Substitutions in a minibinder against a Tox-URI2 domain-containing protein

The target is a Tox-URI2 domain-containing protein from Bacteroidota.

Target sequence: MAKHGNSLDNEKEHHLYAIHDRKEKDIFKYGISDKPIGKDGYSSRMREQINFLNAAVGIIRYVGEILIKGIIGRKKARQLEDEHIKAYERKKGRKPRGNRR

Starting binder sequence: MTPEKAAAKGFLYNQLYDKGKITKKELDEALKELFKENKDSKSKLIDLYLDAFDSGLSDEEFIEEVANLEDPDEEIEELIKKVKQ

Computed backbone of the complex, before any changes:
Amino acid sequence: MAKHGNSLDNEKEHHLYAIHDRKEKDIFKYGISDKPIGKDGYSSRMREQINFLNAAVGIIRYVGEILIKGIIGRKKARQLEDEHIKAYERKKGRKPRGNRR
Amino acid sequence: MTPEKAAAKGFLYNQLYDKGKITKKELDEALKELFKENKDSKSKLIDLYLDAFDSGLSDEEFIEEVANLEDPDEEIEELIKKVKQ
């Protein structure tokens, strides 16, 4: 069953995305996904999170953006994700609100 | 209902939507109801939900974790069945 979907050995094509908070004009979260990007410009991972966040506030406040496509392998995608989170932290003095590690 | 169970339901409703088994309107209504039932816990519910995507679990692995939650929930079991159909 497991084909290393979530492991660092996962060699599928990934993308790095941001979820933007339009009210605070801020990046809420960075994330990665190996799911196909749909015709609406979102992968299912982006869409699932955005749907949940907007339902919590009852308005369309959160929107997604794909930052990097064509990332081969989960290890590289995680590295790029970490680099973006760290760059954000250097500028803002904190991690994005949705990346509280 | 606990925030952990609410986050699990939110994940399962989104899975049903992604698989084309419910409409966007049905998804939005279900998610709205979850937040109404957890009005005092919205922040924790959001944190739990987002943590699932940071864990690195596949959809299948997460469904297994949801299936093994303490204190069985009939709605969660029904949603899991629908997702697996």
């Amino acid at each position: 069953m497991a084909k290393h979907g979530n492991s660092l050995d996962n060699e599928k094509e990934h993308h790095l995305y941001a979820i933007h908070d339009r009210k605070e004009k801020d990046i809420f979260k960075y994330g990665i996904s190996d799911k196909p990007i749909g015709k609406d410009g979102y992968s299912s991972r982006m869409r699932e999170q955005i749907n949940f966040l907007n339902a919590a506030v009852g308005i369309i406040r959160y929107v997604g953006e794909i930052l990097i496509k064509g990332i081969i392998g989960r290890k590289k995608a995680r590295q790029l994700e970490d680099e973006h989170i760290k760059a954000y932290e250097r500028k803002k003095g904190r991690k994005p609100r949705g990346n509280r590690r | 209902m606990t925030p952990e169970k609410a986050a699990a339901k939110g994940f399962l409703y989104n899975q049903l939507y992604d698989k084309g088994k419910i409409t966007k309107k049905e998804l939005d209504e279900a998610l709205k109801e979850l937040f109404k039932e957890n009005k005092d816990s919205k922040s924790k519910l959001i944190d739990l939900y987002l943590d699932a995507f940071d864990s690195g679990l596949s959809d299948e692995e997460f469904i297994e974790e949801v299936a093994n939650l303490e204190d069985p929930d009939e709605e969660i079991e029904e949603l899991i069945k629908k997702v697996k159909q």

All structures and effects on binding described here are computed by a structure prediction model, and none is measured in the laboratory.

1. The first variant combines L31->Y, Y49->M and G56->M in the binder and ranks lower than the starting design. Y31 keeps the leucine's contacts with target N51, F52 and A55, M49 still meets target F52, and loop residue M56 reaches target S7 and L8. Binder helix 1, however, loses the hydrogen bond from Q15 to target E48 and the salt bridge from D18 to target R47, which may outweigh the added packing.

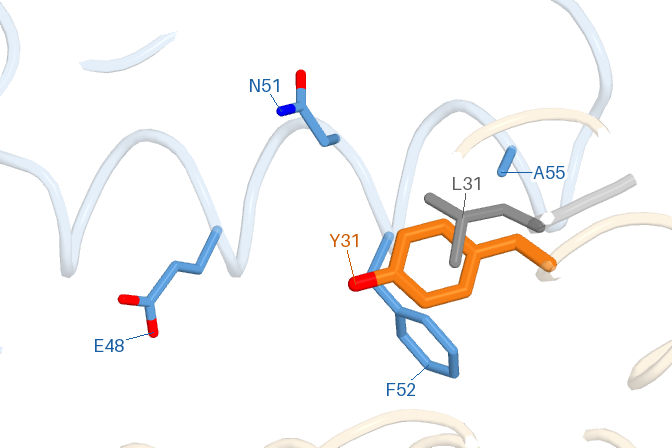
L31->Y near target E48, N51, F52 and A55, with the old side chain gray, the new one orange and target residues blue. Only one of the repeated predictions is pictured each time, with dashes for its possible hydrogen bonds; the discussion ignores those that don't recur across predictions.

2. With Y49->F alone, predicted binding is essentially unchanged. The ring, in binder helix 3, stays against target F52 and also meets E48, suggesting that the hydroxyl is dispensable here. The starting sequence remains the working design.

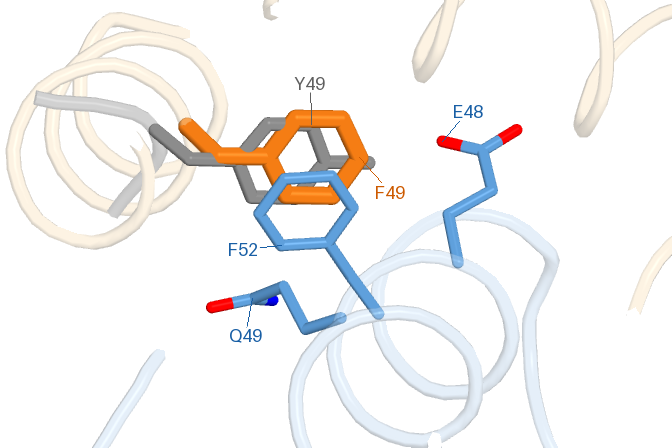
Y49->F with target E48, Q49 and F52.

3. The pair L27->V and P72->K ranks higher and becomes the working design. In helix 2, the shorter valine largely withdraws from target N51, while binder K24 gains a hydrogen bond to that residue and binder Y17 settles against target R47. Loop position 72 has no lasting target contact before or after. The valine may make room for these adjustments, but neither substitution is tested alone.

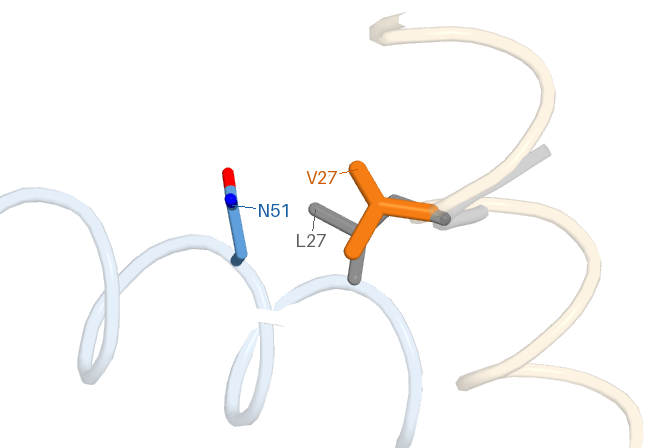
L27->V beside target N51.

4. F53->Y is computed to be favorable and is carried forward. This helix 3 ring still lies against target R45, E48 and Q49, and now also forms a hydrogen bond to E48. Tyrosine plausibly suits this polar patch by adding a donor without giving up packing. Binder K32 also gains contact with target A55.

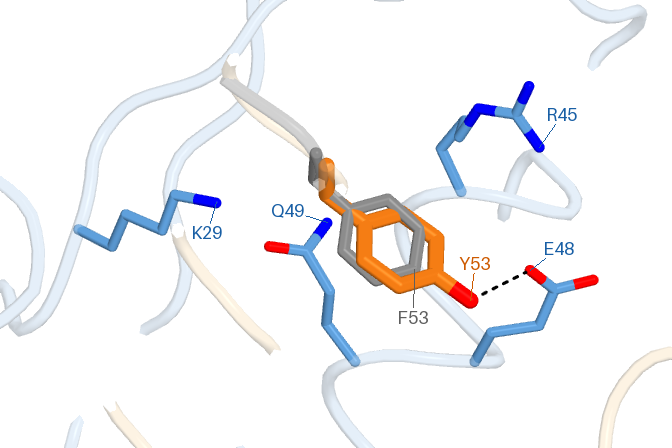
F53->Y among target K29, R45, E48 and Q49.

5. D28->I, D51->N and Y53->I together leave predicted binding about the same and are not retained. I28 adds packing against target N51, whereas binder N51 touches target R101 without the aspartate's salt bridge. I53 keeps target R45 and Q49 but loses E48. Gains and losses may cancel, so tyrosine at 53 does not appear indispensable.

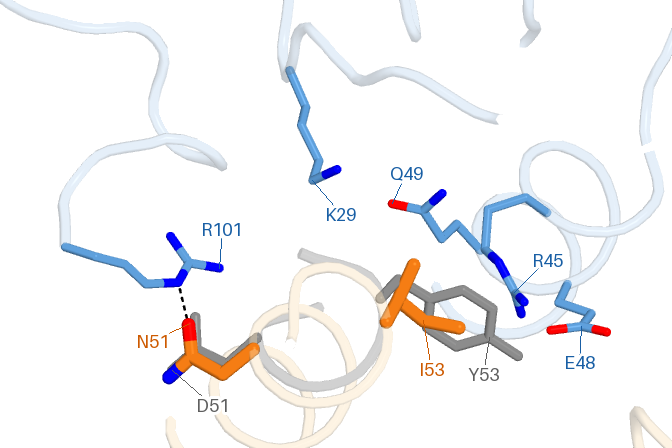
Y53->I and D51->N with target K29, R45, E48, Q49 and R101.

6. The predicted effect of F35->V with L50->K is strongly negative. In the working design, F35 covers target F52, A55 and A56, and L50 rests on target F28 and Q49. The variant cannot be placed reliably on the target, so its contacts are unknown. Shrinking one hydrophobic side chain and putting a positive charge near target K29 could each be disruptive.

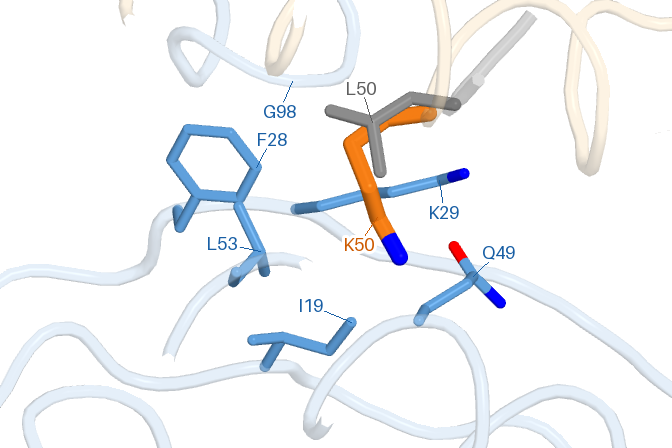
L50->K with target I19, F28, K29, Q49, L53 and G98.

7. A variant carrying N14->Q and Y49->F ranks far lower. Q14, in helix 1, preserves the hydrogen bonds to target N51 and the E48 backbone, and F49 remains on target F52. Packing is lost between binder K32 and target A55 and between binder D51 and target R101, but this hardly explains so large a drop.

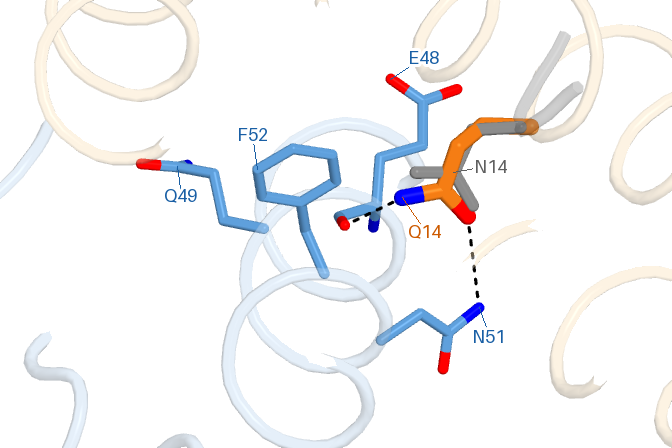
N14->Q with target E48, Q49, N51 and F52.

8. S58->T leaves the ranking about where it was and is not adopted. The serine, in a binder loop, only grazes target R45, and threonine adds an equally faint contact with target G5. The extra methyl group seems to find little to bury against.

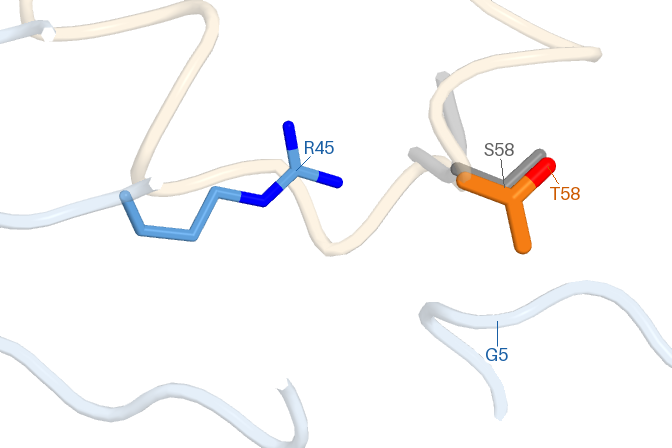
S58->T near target G5 and R45.

9. Predicted affinity is lower with Y49->F, S55->F and E61->W. F49 contacts target E48 and F52, and F55 forms a backbone hydrogen bond to target N6. In helix 4, W61 keeps the glutamate's packing against target H4 but not its hydrogen bond, and binder D51 no longer rests on target R101. The bulky rings at 55 and 61 may offer too little in return.

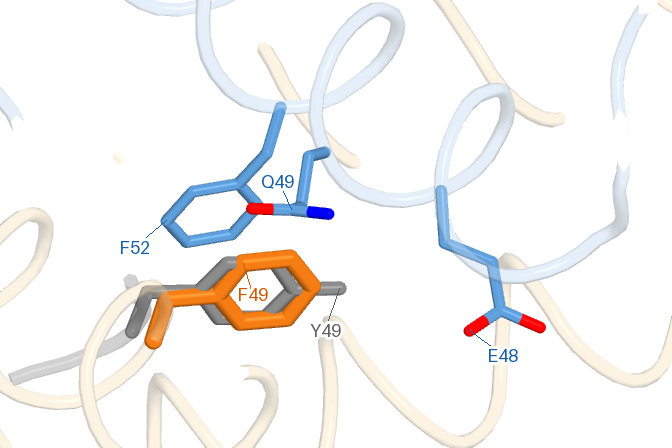
Y49->F alongside target E48, Q49 and F52.

10. Combining N14->Q with S58->T is computed to be unfavorable. Q14 retains the asparagine's contacts and T58 now lies against target G5, but binder Y17, D18 and K24 lose interactions with target R47, E48 and N51, respectively. Since S58->T alone is neutral, the longer glutamine may be disturbing its neighbors in this background.

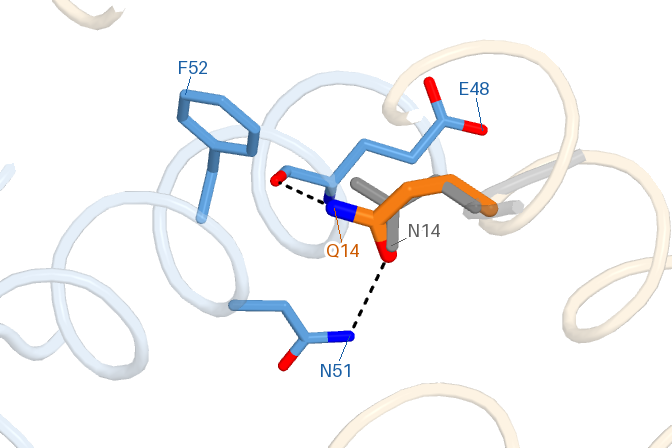
N14->Q near target E48, N51 and F52.

11. D18->T improves predicted binding and enters the working design. The helix 1 aspartate forms a salt bridge with target R47 but also sits close to the negatively charged target E48. Threonine gives up the bridge and forms a hydrogen bond to E48. Replacing repulsion with a neutral donor appears to be worth more than the lost ion pair.

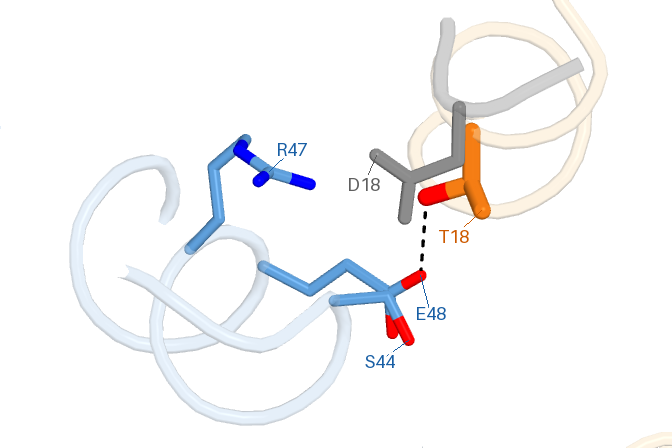
D18->T with target S44, R47 and E48.

12. The variant with D47->K, Y49->F and S58->T ranks lower. K47 comes marginally within reach of target R100, where the aspartate had no stable contact; F49 stays on target F52, and T58 remains peripheral. The other substitutions were individually neutral in earlier backgrounds, so the charge reversal near an arginine is a plausible cause.

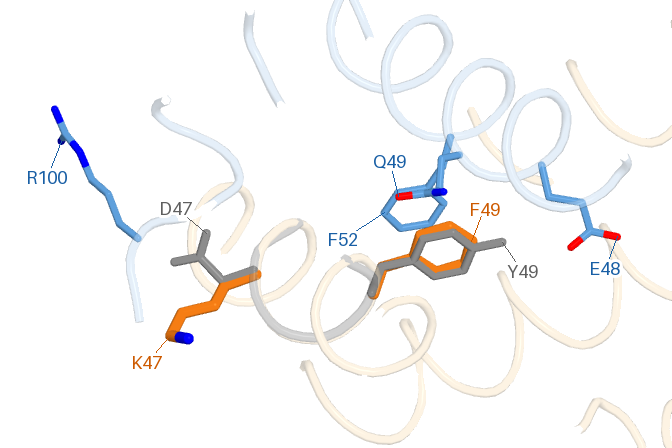
Y49->F and D47->K with target E48, Q49, F52 and R100.

13. Y53->R reduces predicted binding. Arginine forms a salt bridge with target E48, but it gives up the ring's packing and brings a positive charge close to target R45. Binder Q15 and T18 also lose their hydrogen bonds to E48. A site bordered by both charges seems better served by an uncharged side chain.

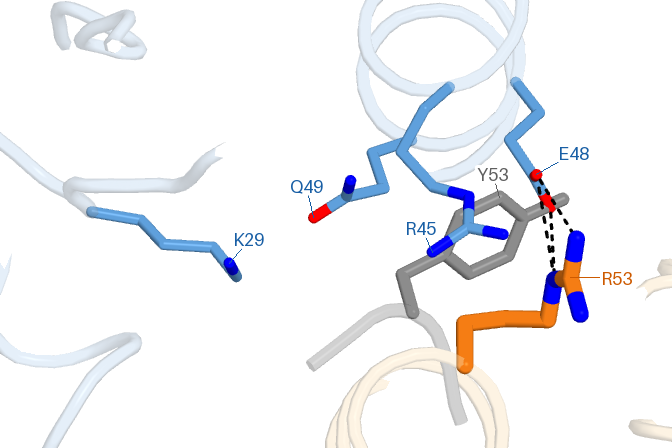
Y53->R among target K29, R45, E48 and Q49.

14. For D47->K with Y49->F, the predicted effect is negative. F49 keeps its contact with target F52, and K47 now brushes target R101. The decline seen in variant 12 therefore does not require S58->T. Repulsion from the target's terminal arginines fits both results, although such faint contacts do not establish it.

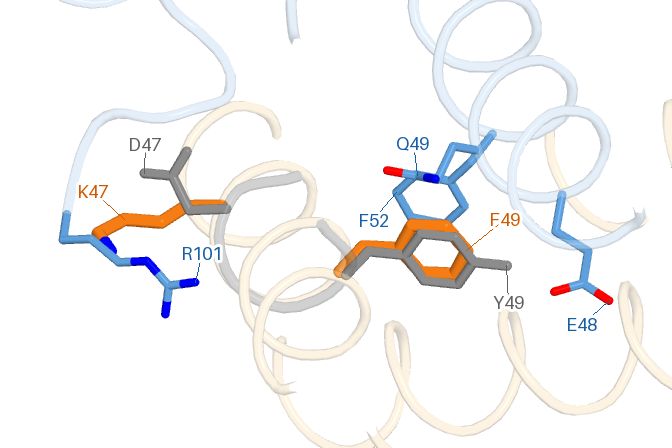
Y49->F and D47->K with target E48, Q49, F52 and R101.

15. K82->L makes no appreciable difference to predicted binding. Neither side chain at this helix 5 position engages the target consistently, which fits the neutral result. The working design keeps its lysine.

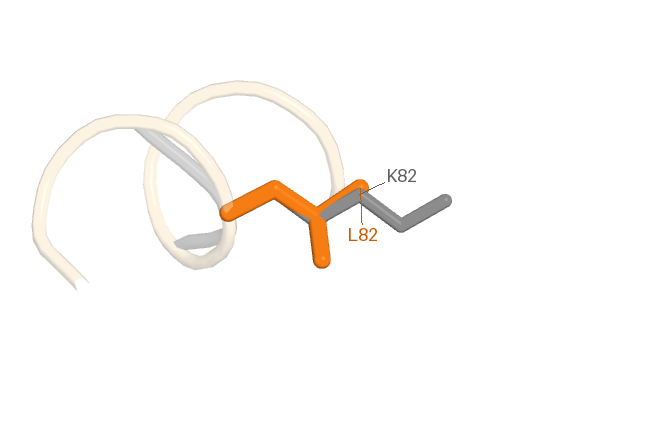
K82->L, with no target residue near enough to be drawn.

16. With N14->Q, L31->S and Y49->F, predicted affinity is higher, and all three are carried forward. Q14 keeps its hydrogen bond to target N51 but loses that to the E48 backbone. The small S31 releases target N51 and A55 while still touching F52, and F49 spans target Q49 and F52. Along helix 3, binder I46 gains target L53, L50 gains target K29, and the A52 backbone replaces that of L57 in bonding to target R45. Serine may provide room that Q14 and F49 lacked in variant 7, but binder T18 has also arrived since then, so the credit cannot be assigned.

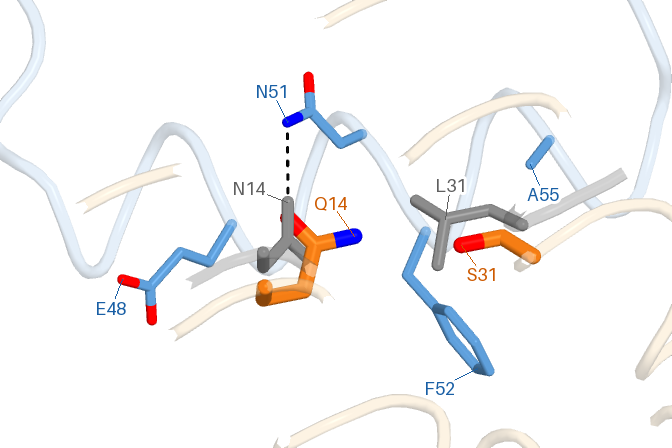
N14->Q and L31->S with target E48, N51, F52 and A55.

17. L50->H together with D59->I is computed to be strongly unfavorable. Histidine forms hydrogen bonds to target K29 and Q49 but abandons the leucine's contact with target F28. In helix 4, isoleucine cannot maintain the aspartate's salt bridges to target K35 and R45. The new polar contacts apparently fail to compensate, and either substitution could dominate.

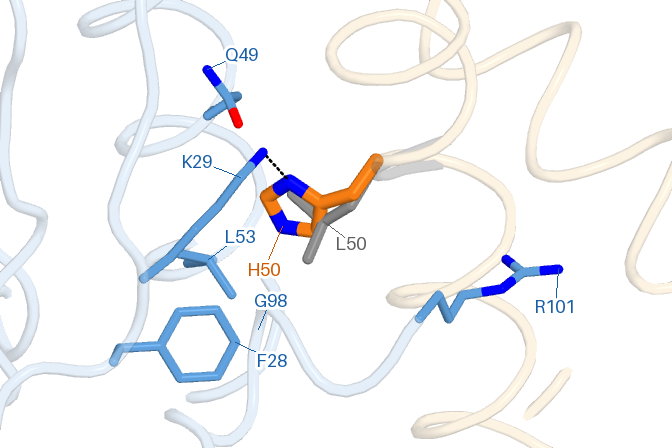
L50->H with target F28, K29, Q49, L53, G98 and R101.

18. The pair F35->I and Y53->F ranks lower. I35 reaches target F52 and A56 but no longer A55, while F53 keeps its packing without the hydrogen bonds to target E48 and R45. The contacts gained by binder I46, L50 and A52 in variant 16 also disappear. The result agrees with the preference for tyrosine in variant 4, though the smaller residue at 35 may contribute.

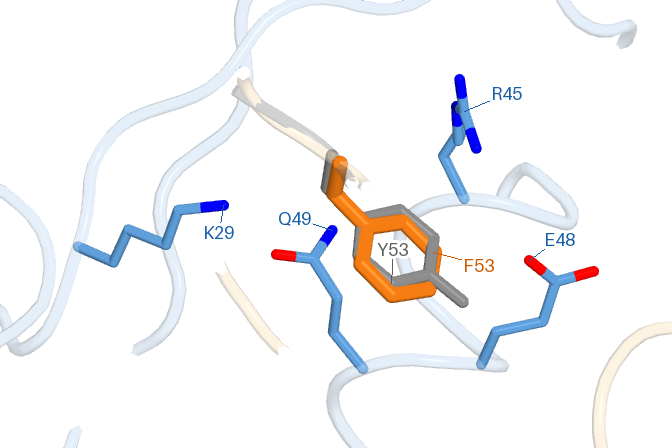
Y53->F with target K29, R45, E48 and Q49.

19. Predicted binding is greatly reduced by Y53->D, D54->W and D59->E. The binder adopts a different pose, with D53 leaving target R45, E48 and Q49 and merely skimming target N6. W54 and E59 make no persistent contact, so the salt bridges from position 54 to target K29 and R101 and from 59 to target K35 and R45 are gone. Losing ring packing and charge pairing together probably unseats this region.

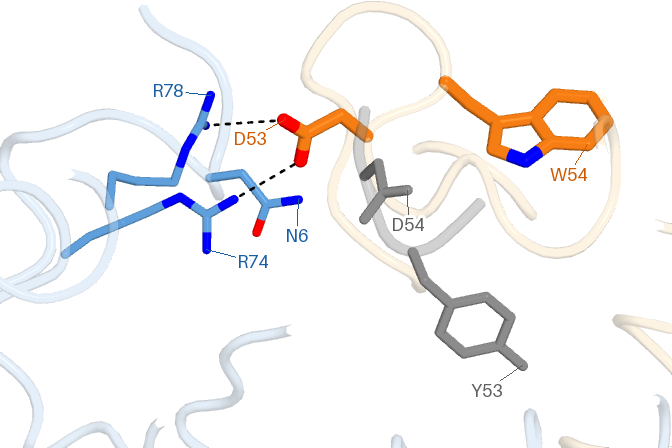
Y53->D and D54->W with target N6, R74 and R78, the old binder superimposed on the new pose.

The best design overall is variant 16, which ranks far higher than the start and has a confidently predicted interface. It carries N14->Q, D18->T, L27->V, L31->S, Y49->F, F53->Y and P72->K.

Final binder sequence: MTPEKAAAKGFLYQQLYTKGKITKKEVDEASKELFKENKDSKSKLIDLFLDAYDSGLSDEEFIEEVANLEDKDEEIEELIKKVKQ

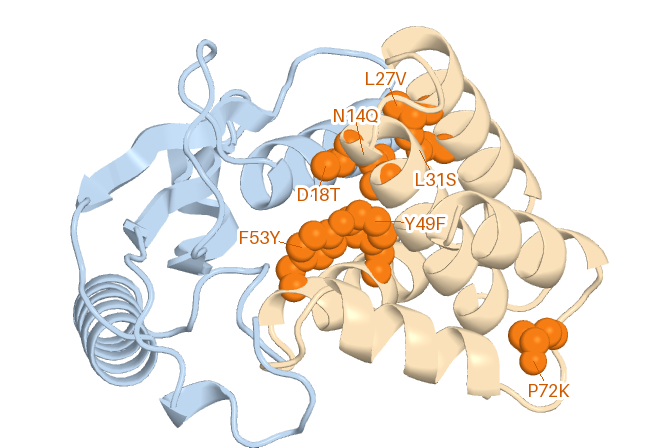
The final complex, with the target pale blue, the binder pale orange and side chains that differ from the start as orange spheres.

The predictions favor a binder that covers the target's helical surface from R45 to A56. Hydrophobic side chains at binder F35, L45, I46, F49 and L50 meet target F52, L53, A55, A56 and the strand residue F28. Around target E48, neutral hydrogen-bond donors are preferred, as at binder Q15, T18 and Y53; single substitutions directly support the last two. Binder D54 and D59 supply negative charge for target K29, R101, K35 and R45, although they are changed only in combinations. Near target N51, which forms hydrogen bonds with binder Q14 and K24, smaller residues at binder 27 and 31 accompany gains, and Q14 fares well only in the variant that also has T18, S31 and F49.

The predictions disfavor aspartate at binder 18, a charged residue at 53 and probably lysine at 47. They also disfavor combinations that shrink binder F35, make L50 polar or charged, or replace the aspartates at 54 and 59.